Reading a nanobody interface on a LysR family regulator

The starting design is a nanobody that sits against helices of a LysR family transcriptional regulator from an unclassified Pseudomonas, touching them with all three of its CDR loops.

Target sequence: MDRLTSMLTFVKTVELESFIAAAAPLGCTPQAVAKLVRELEAHLGNCLLERTTRSQRLTPAGRAFLPHAKSILEQVQLTEALVDKYRQESIGDEISYQCKR

Starting nanobody: QVKLEESGGGLVQAGRSLRLSCAASEHLDFGYKIGWFRQAPGKERESVAVIYTSADVISYADSVKGRFTISRDNAKKTLYLQMNSLKPEDTAVYYCAARLWLNPSSLSWGQGTQVTVSS

A model of the two together, with the target as the first chain:
Amino acid sequence: MDRLTSMLTFVKTVELESFIAAAAPLGCTPQAVAKLVRELEAHLGNCLLERTTRSQRLTPAGRAFLPHAKSILEQVQLTEALVDKYRQESIGDEISYQCKR
Amino acid sequence: QVKLEESGGGLVQAGRSLRLSCAASEHLDFGYKIGWFRQAPGKERESVAVIYTSADVISYADSVKGRFTISRDNAKKTLYLQMNSLKPEDTAVYYCAARLWLNPSSLSWGQGTQVTVSS
């Protein structure tokens, strides 16, 4: 559903060459990883990965999409790094932070 | 969730150096915010040095700039902290931590390694 999460899921799956390997860092099941990738493919109207009985590999569309997905995700993390410069304390628990306006 | 284990802490005299290592259970190449944090007795935990792995940005606390260097060896799945010119105020438990991107539930901490700097 979240497009950024589905892009990250796709990138991690490609890097780790496995839905199973990607599941651990994403905190979900291999089936959920596959579903997120399929949802991204449905949105784009094209397959990005081909699965065989032994492996998976990028399609031509997947190979074209991958560097752009990475670029988008890099920019998102750059904005996180920028905003972090304005935090008054470095606490690992950012979940409790709320913007007070 | 990645598993993290620190090593390399110990007792060292002021002005000397230590190198901390953090072994990860998986590669931390893309999508992570990874780094070193420390907590001194009676104080809140603070960020020491962080790598934003997709943005390729490194950030240091002002108190350690020019003295500490964070680095990593992706092939060995290891994060390092080179601590030079150590001061007694650097005494703390040092933790490595990793968080995948925007997923706060992916936050993982090591067990910590004690660094004690004597004057």

Every structure and every effect on binding described here comes from computation rather than experiment. Residues are numbered sequentially along each chain, not by an antibody scheme.

The backbones of binder Tyr32, Thr53, Ser54 and Ala55 hydrogen-bond to target Gln77. Binder Phe30, Leu100 and Trp101 gather around target Leu8, while binder Lys33 and Arg99 form salt bridges with target Asp84 and Glu80, respectively. Each design below is made from, and compared with, the best so far, called the parent.

The first design combines Phe30Lys and Gly31Ser in CDR1 with Tyr52Phe in CDR2, and it scores far below the parent. No reliable pose emerges. Losing the ring that lay against target Leu8, Val11 and Leu73 may matter, as may losing the hydroxyl able to bond to target Asp84, but the effects cannot be separated.

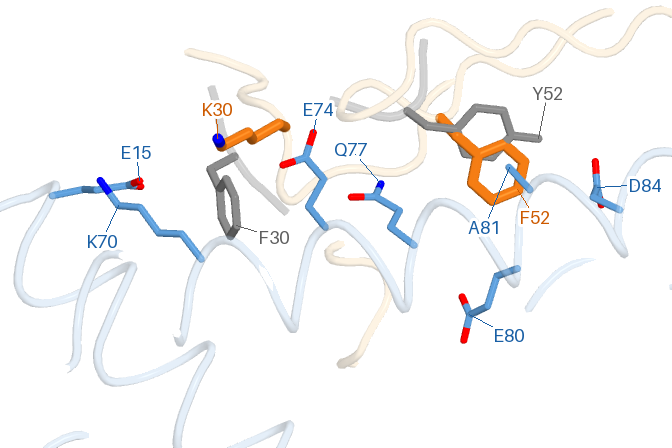
Tyr52Phe and Phe30Lys, with old side chains gray, new ones orange and target residues, including Lys70, Gln77 and Asp84, blue. Throughout, dashed lines are the polar contacts of just the one model drawn; a bond that most other predictions lack is treated as absent in the text.

Tyr32Asp, Tyr52Arg and Arg99Lys, one in each CDR, are together predicted to be damaging. The binder cannot be placed with confidence. Plausibly, aspartate is unwelcome near an acidic helix, and flexible arginine poorly replaces a ring lying along target Gln77, Glu80, Ala81 and Asp84.

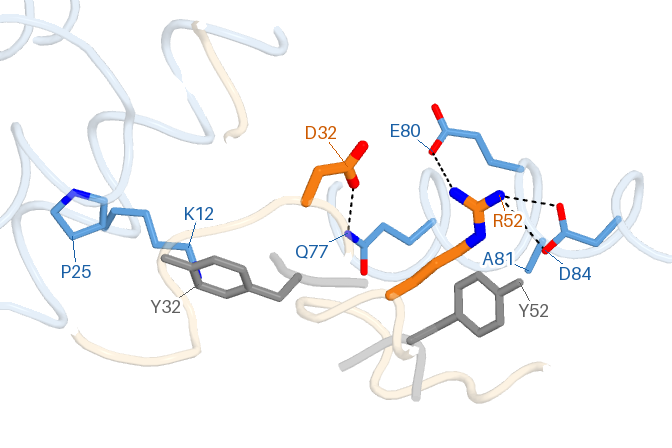
Tyr52Arg and Tyr32Asp with target Gln77, Glu80 and Asp84.

With Ala55Val in CDR2 and Leu100Pro and Leu107Ala in CDR3, the modelled interaction gets much weaker. The new pose is uncertain. Binder Leu100 had rested on target Leu8 and Leu26, and proline could both remove that contact and distort the loop, though it is not tested alone.

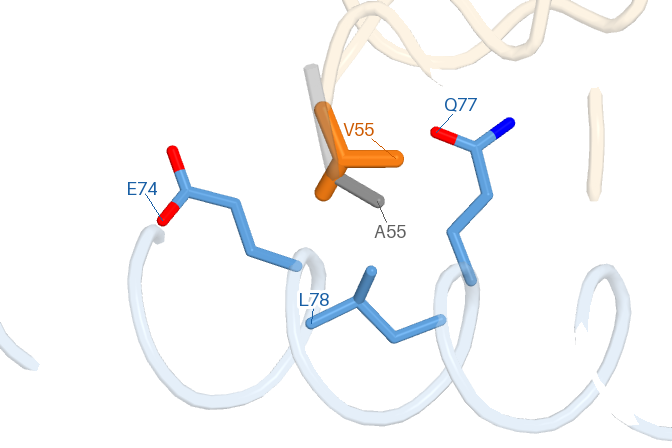
Ala55Val beside target Glu74, Gln77 and Leu78.

A design carrying Phe30His, Ser54Leu and Trp101Leu, again one per CDR, scores above the parent. Binder His30 leaves the hydrophobic patch for target Glu15. Binder Leu54 reaches target Leu73 and keeps the backbone bond to Gln77, while binder Leu101 lies on target Leu73, Val76 and Gln77. Binder Leu102 now meets target Leu8, and binder Gln1 loses its backbone bond to target Ala24. Leucines appear to take over the patch from the aromatic rings. All three substitutions are carried forward.

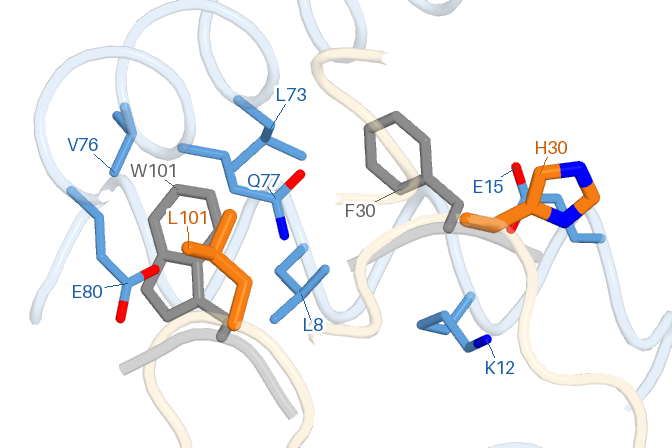
Trp101Leu and Phe30His with target Leu8, Glu15, Leu73 and Val76.

Leu102Gly in CDR3 makes the modelled interaction weaker. The leucine covered target Leu4 and Leu8, whereas glycine only grazes target Asp2 and Thr5. Other contacts rearrange, but in this parent they apparently fail to make up for the lost nonpolar cover.

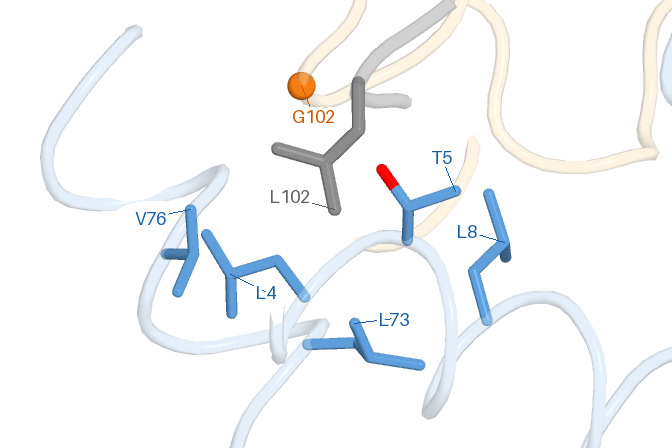
Leu102Gly near target Leu4, Thr5 and Leu8.

Val50His in CDR2 is predicted to be damaging. Neither side chain keeps hold of the target, so the contacts offer no explanation.

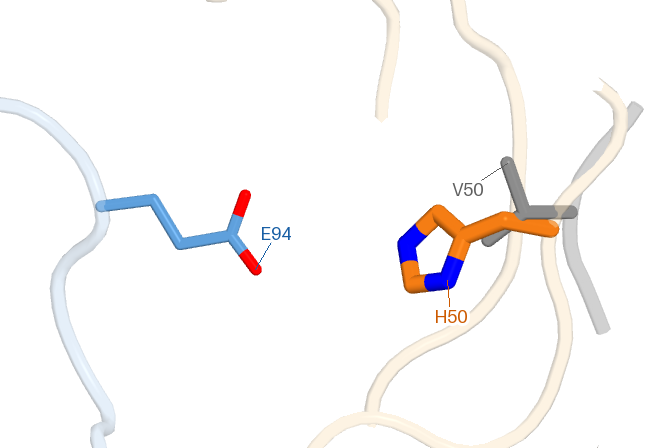
Val50His with target Glu94.

Leu28Ile in CDR1 is predicted to be tolerated, scoring about level with the parent. These similar side chains both lack lasting contact with the target, and the parent keeps its leucine.

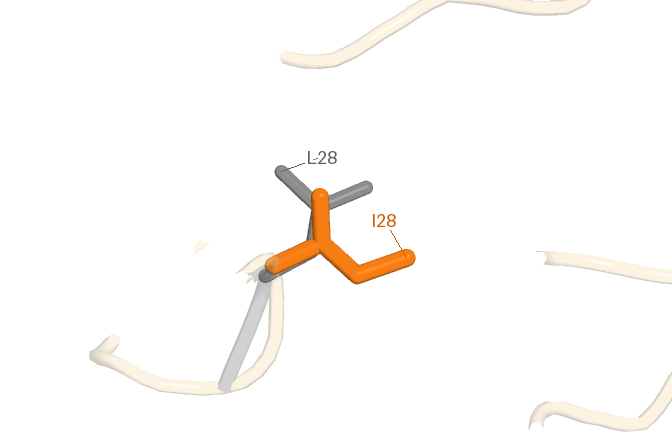
Leu28Ile, with no target residue close enough to draw.

Tyr32Phe and Lys33Tyr in CDR1, together with Leu100Trp in CDR3, score far below the parent. There is no dependable pose to inspect. Tyrosine cannot reproduce the salt bridges from binder Lys33 to target Glu80 and Asp84, and tryptophan may be too bulky where leucine fitted against target Leu8, Pro25 and Leu26.

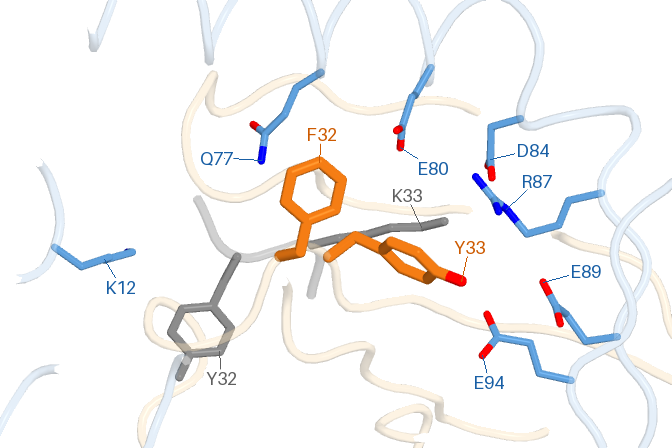
Lys33Tyr and Tyr32Phe with target Gln77, Glu80, Asp84 and Arg87.

When His30Phe, Leu54Phe and Leu101Trp are combined, the modelled interaction gets weaker. Binder Phe30 touches target Lys12 and Leu16, binder Phe54 spreads onto target Leu8, Val11 and Lys70, and binder Trp101 hydrogen-bonds to target Glu80. However, binder Tyr32 and Thr53 lose their backbone bonds to target Gln77, and binder Arg99 loses its salt bridge. The larger rings seem to gain packing at the expense of polar contacts.

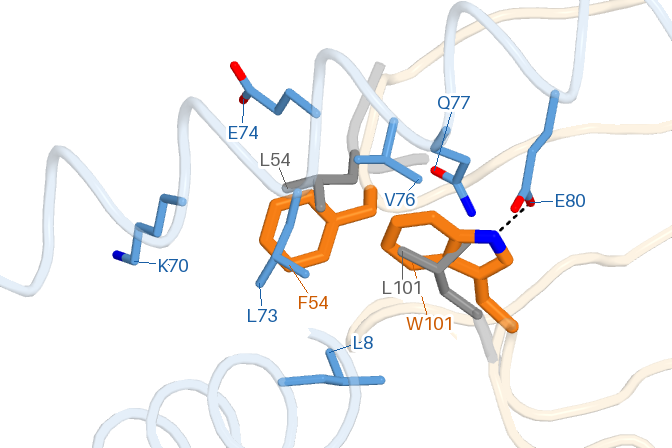
Leu54Phe and Leu101Trp with target Leu8, Leu73, Gln77 and Glu80.

Ala55Val in CDR2, joined by Arg99Asp and Leu102Gly in CDR3, is predicted to be advantageous. The pose shifts. Binder Val55 adds target Glu74 to the packing alanine made on Gln77 and Leu78, and binder His30 gains target Leu16 and Pro25. Binder Asp99 gives up the salt bridge to target Glu80, binder Lys33 loses its bridge to target Asp84, and binder Gly102 makes only glancing contact.

All three substitutions enter the parent, and none can take the credit alone. Leu102Gly by itself scored below this same parent, a reminder that a substitution has to be judged in its context.

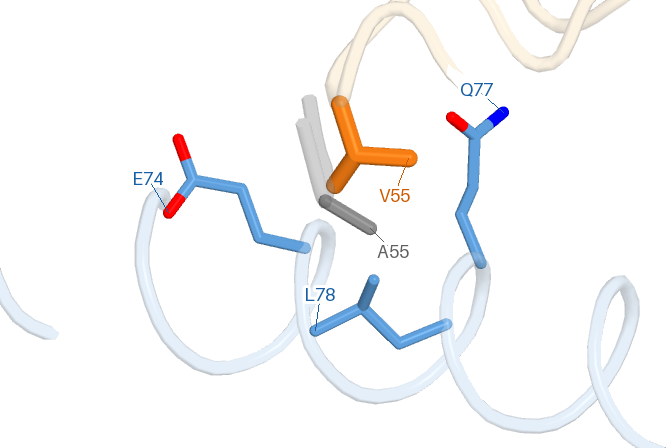
Ala55Val with target Glu74, Gln77 and Leu78.

Pro104Gly in CDR3 scores above the parent and is carried forward. Neither residue has a persistent target contact, so the effect is presumably indirect. Replacing rigid proline with flexible glycine may let the loop settle more comfortably.

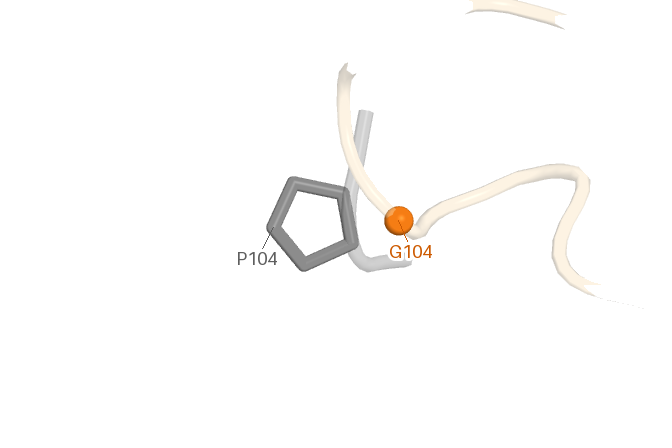
Pro104Gly, with no target residue within drawing range.

Leu54Ser in CDR2 is predicted to be severely damaging. Leucine lay against target Leu8, Leu73 and Gln77, and with small, polar serine no trustworthy pose remains. The starting design did dock with serine here, so the remodelled interface seems to have come to depend on this hydrophobic anchor.

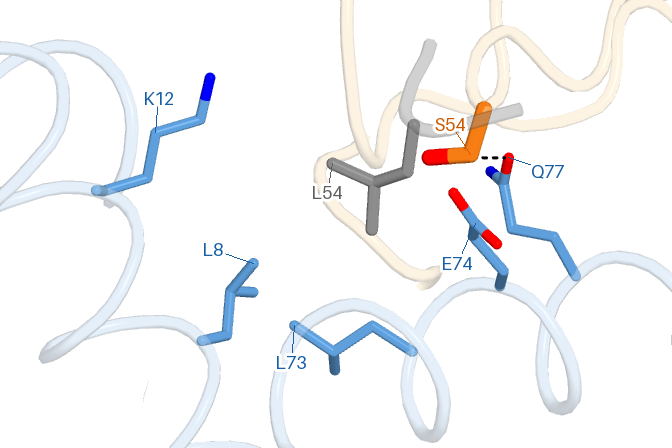
Leu54Ser facing target Leu8, Leu73 and Gln77.

With Gly31Lys in CDR1, the modelled interaction gets weaker. Both residues merely brush target Pro25, but binder Leu54 loses contact with target Leu8. A long side chain here may nudge the loops out of position while adding nothing of its own.

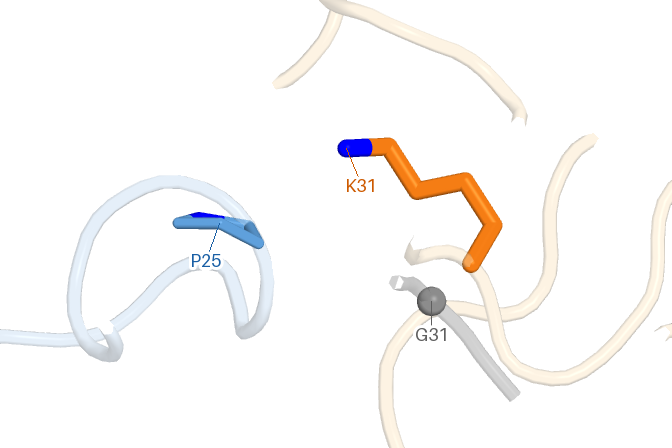
Gly31Lys next to target Pro25.

The combination of Tyr32Ala and Lys33Gln in CDR1 with Thr53Gln in CDR2 scores far below the parent. Its placement is unresolved. In the parent, binder Tyr32 lies against target Leu8, Gln77 and Glu80 and hydrogen-bonds to the latter two, binder Thr53 bonds through its backbone to target Gln77, and binder Lys33 hardly reaches the target. The missing tyrosine ring is a likely cause, although it is not isolated.

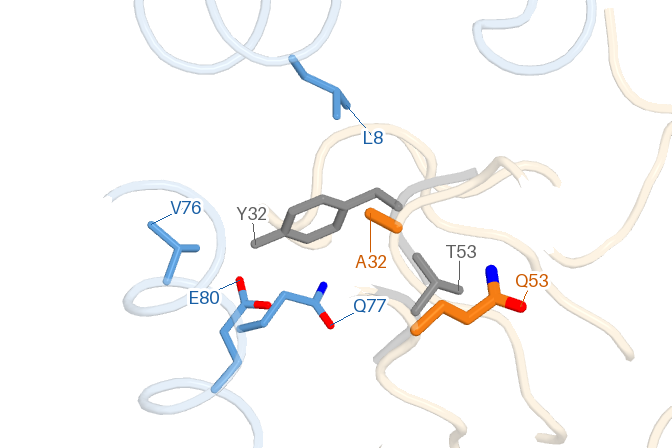
Tyr32Ala and Thr53Gln with target Leu8, Gln77 and Glu80.

His30Phe, Leu101Trp and Gly104Pro restore starting residues, and the modelled interaction gets much weaker. Phenylalanine lacks histidine's contact with target Leu16, and tryptophan sits on target Leu73 and Val76 instead of Thr5 and Leu26. Binder Tyr32 and Leu54 both lose target Leu8, perhaps displaced by the large ring. The design also undoes the glycine that was favored on its own.

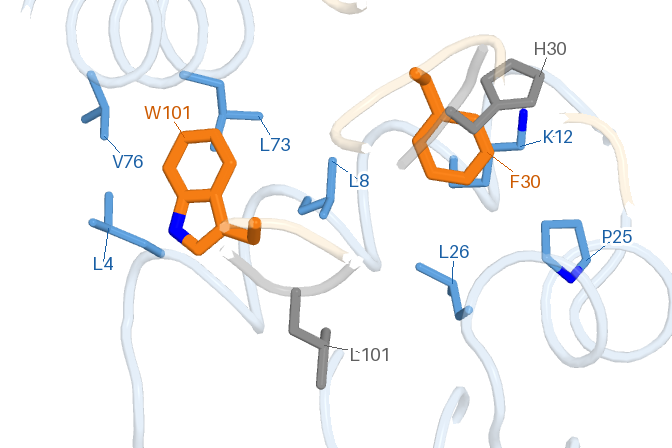
Leu101Trp and His30Phe, with the old binder laid onto the new pose, near target Leu8, Lys12, Leu26 and Leu73.

Leu100Val in CDR3 scores below the parent. Both side chains touch target Leu26, so the contacts do not account for the difference, though the shorter valine may fit less snugly.

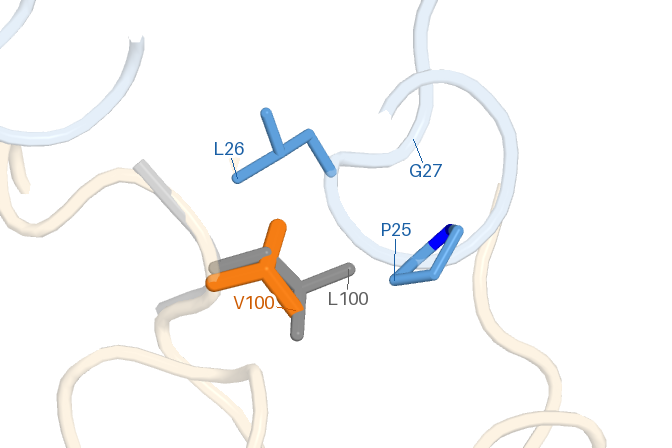
Leu100Val beside target Pro25, Leu26 and Gly27.

Gly31Ser, Leu54Val and Ser106Leu, spread across the three CDRs, are predicted to be strongly damaging. Binder Val54 keeps target Leu73 and Gln77 and adds Glu74, but no longer reaches Leu8. Binder Ser31 and Leu106 make no stable target contact. The shortened anchor may be responsible, as may the loss of glycine in CDR1.

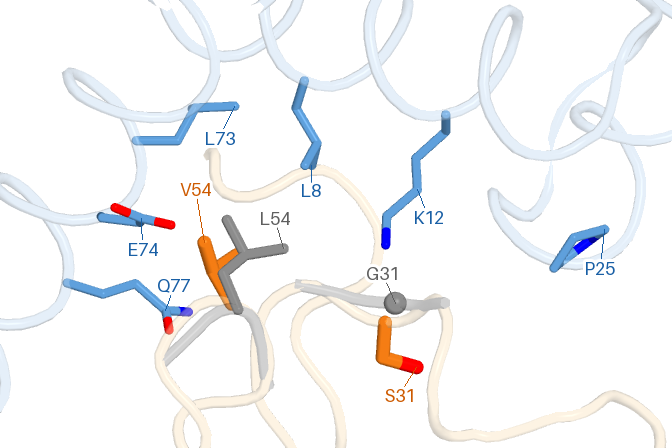
Leu54Val and Gly31Ser with target Leu8, Pro25, Leu73 and Gln77.

The best design overall is the parent established by Pro104Gly, which also carries Phe30His, Ser54Leu, Ala55Val, Arg99Asp, Trp101Leu and Leu102Gly. It scores far above the starting design, and its interface is predicted with confidence.

Its sequence: QVKLEESGGGLVQAGRSLRLSCAASEHLDHGYKIGWFRQAPGKERESVAVIYTLVDVISYADSVKGRFTISRDNAKKTLYLQMNSLKPEDTAVYYCAADLLGNGSSLSWGQGTQVTVSS

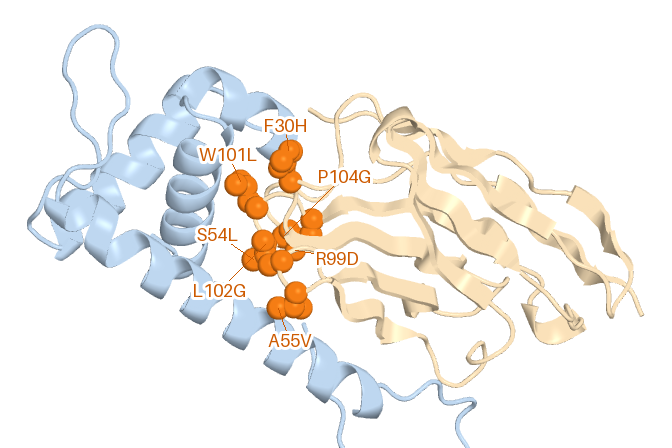
The whole final complex, with the target pale blue, the binder pale orange and side chains that differ from the start as orange spheres.

On this target, the predictions favor a binder that holds target Gln77 with backbone hydrogen bonds from binder positions 32, 53, 54 and 55. They favor leucine at binder position 54, hydrophobic and long enough to span target Leu8 and Leu73. Tyrosines at binder positions 32 and 52 combine ring packing with hydrogen bonds to target Glu80 and Asp84, though neither is tested alone. Around this center, binder Val55 lies on target Leu78, binder His30 meets target Lys12, Leu16 and Pro25, and binder Leu100 and Leu101 cover target Leu26.

The predictions also favor glycine at binder positions 31 and 104, and they do not require the original salt bridges. They weigh against shortening binder Leu54 or Leu100 and, on the evidence of combined substitutions, against replacing the tyrosines or crowding positions 30, 54, 100 and 101 with bulky hydrophobic rings.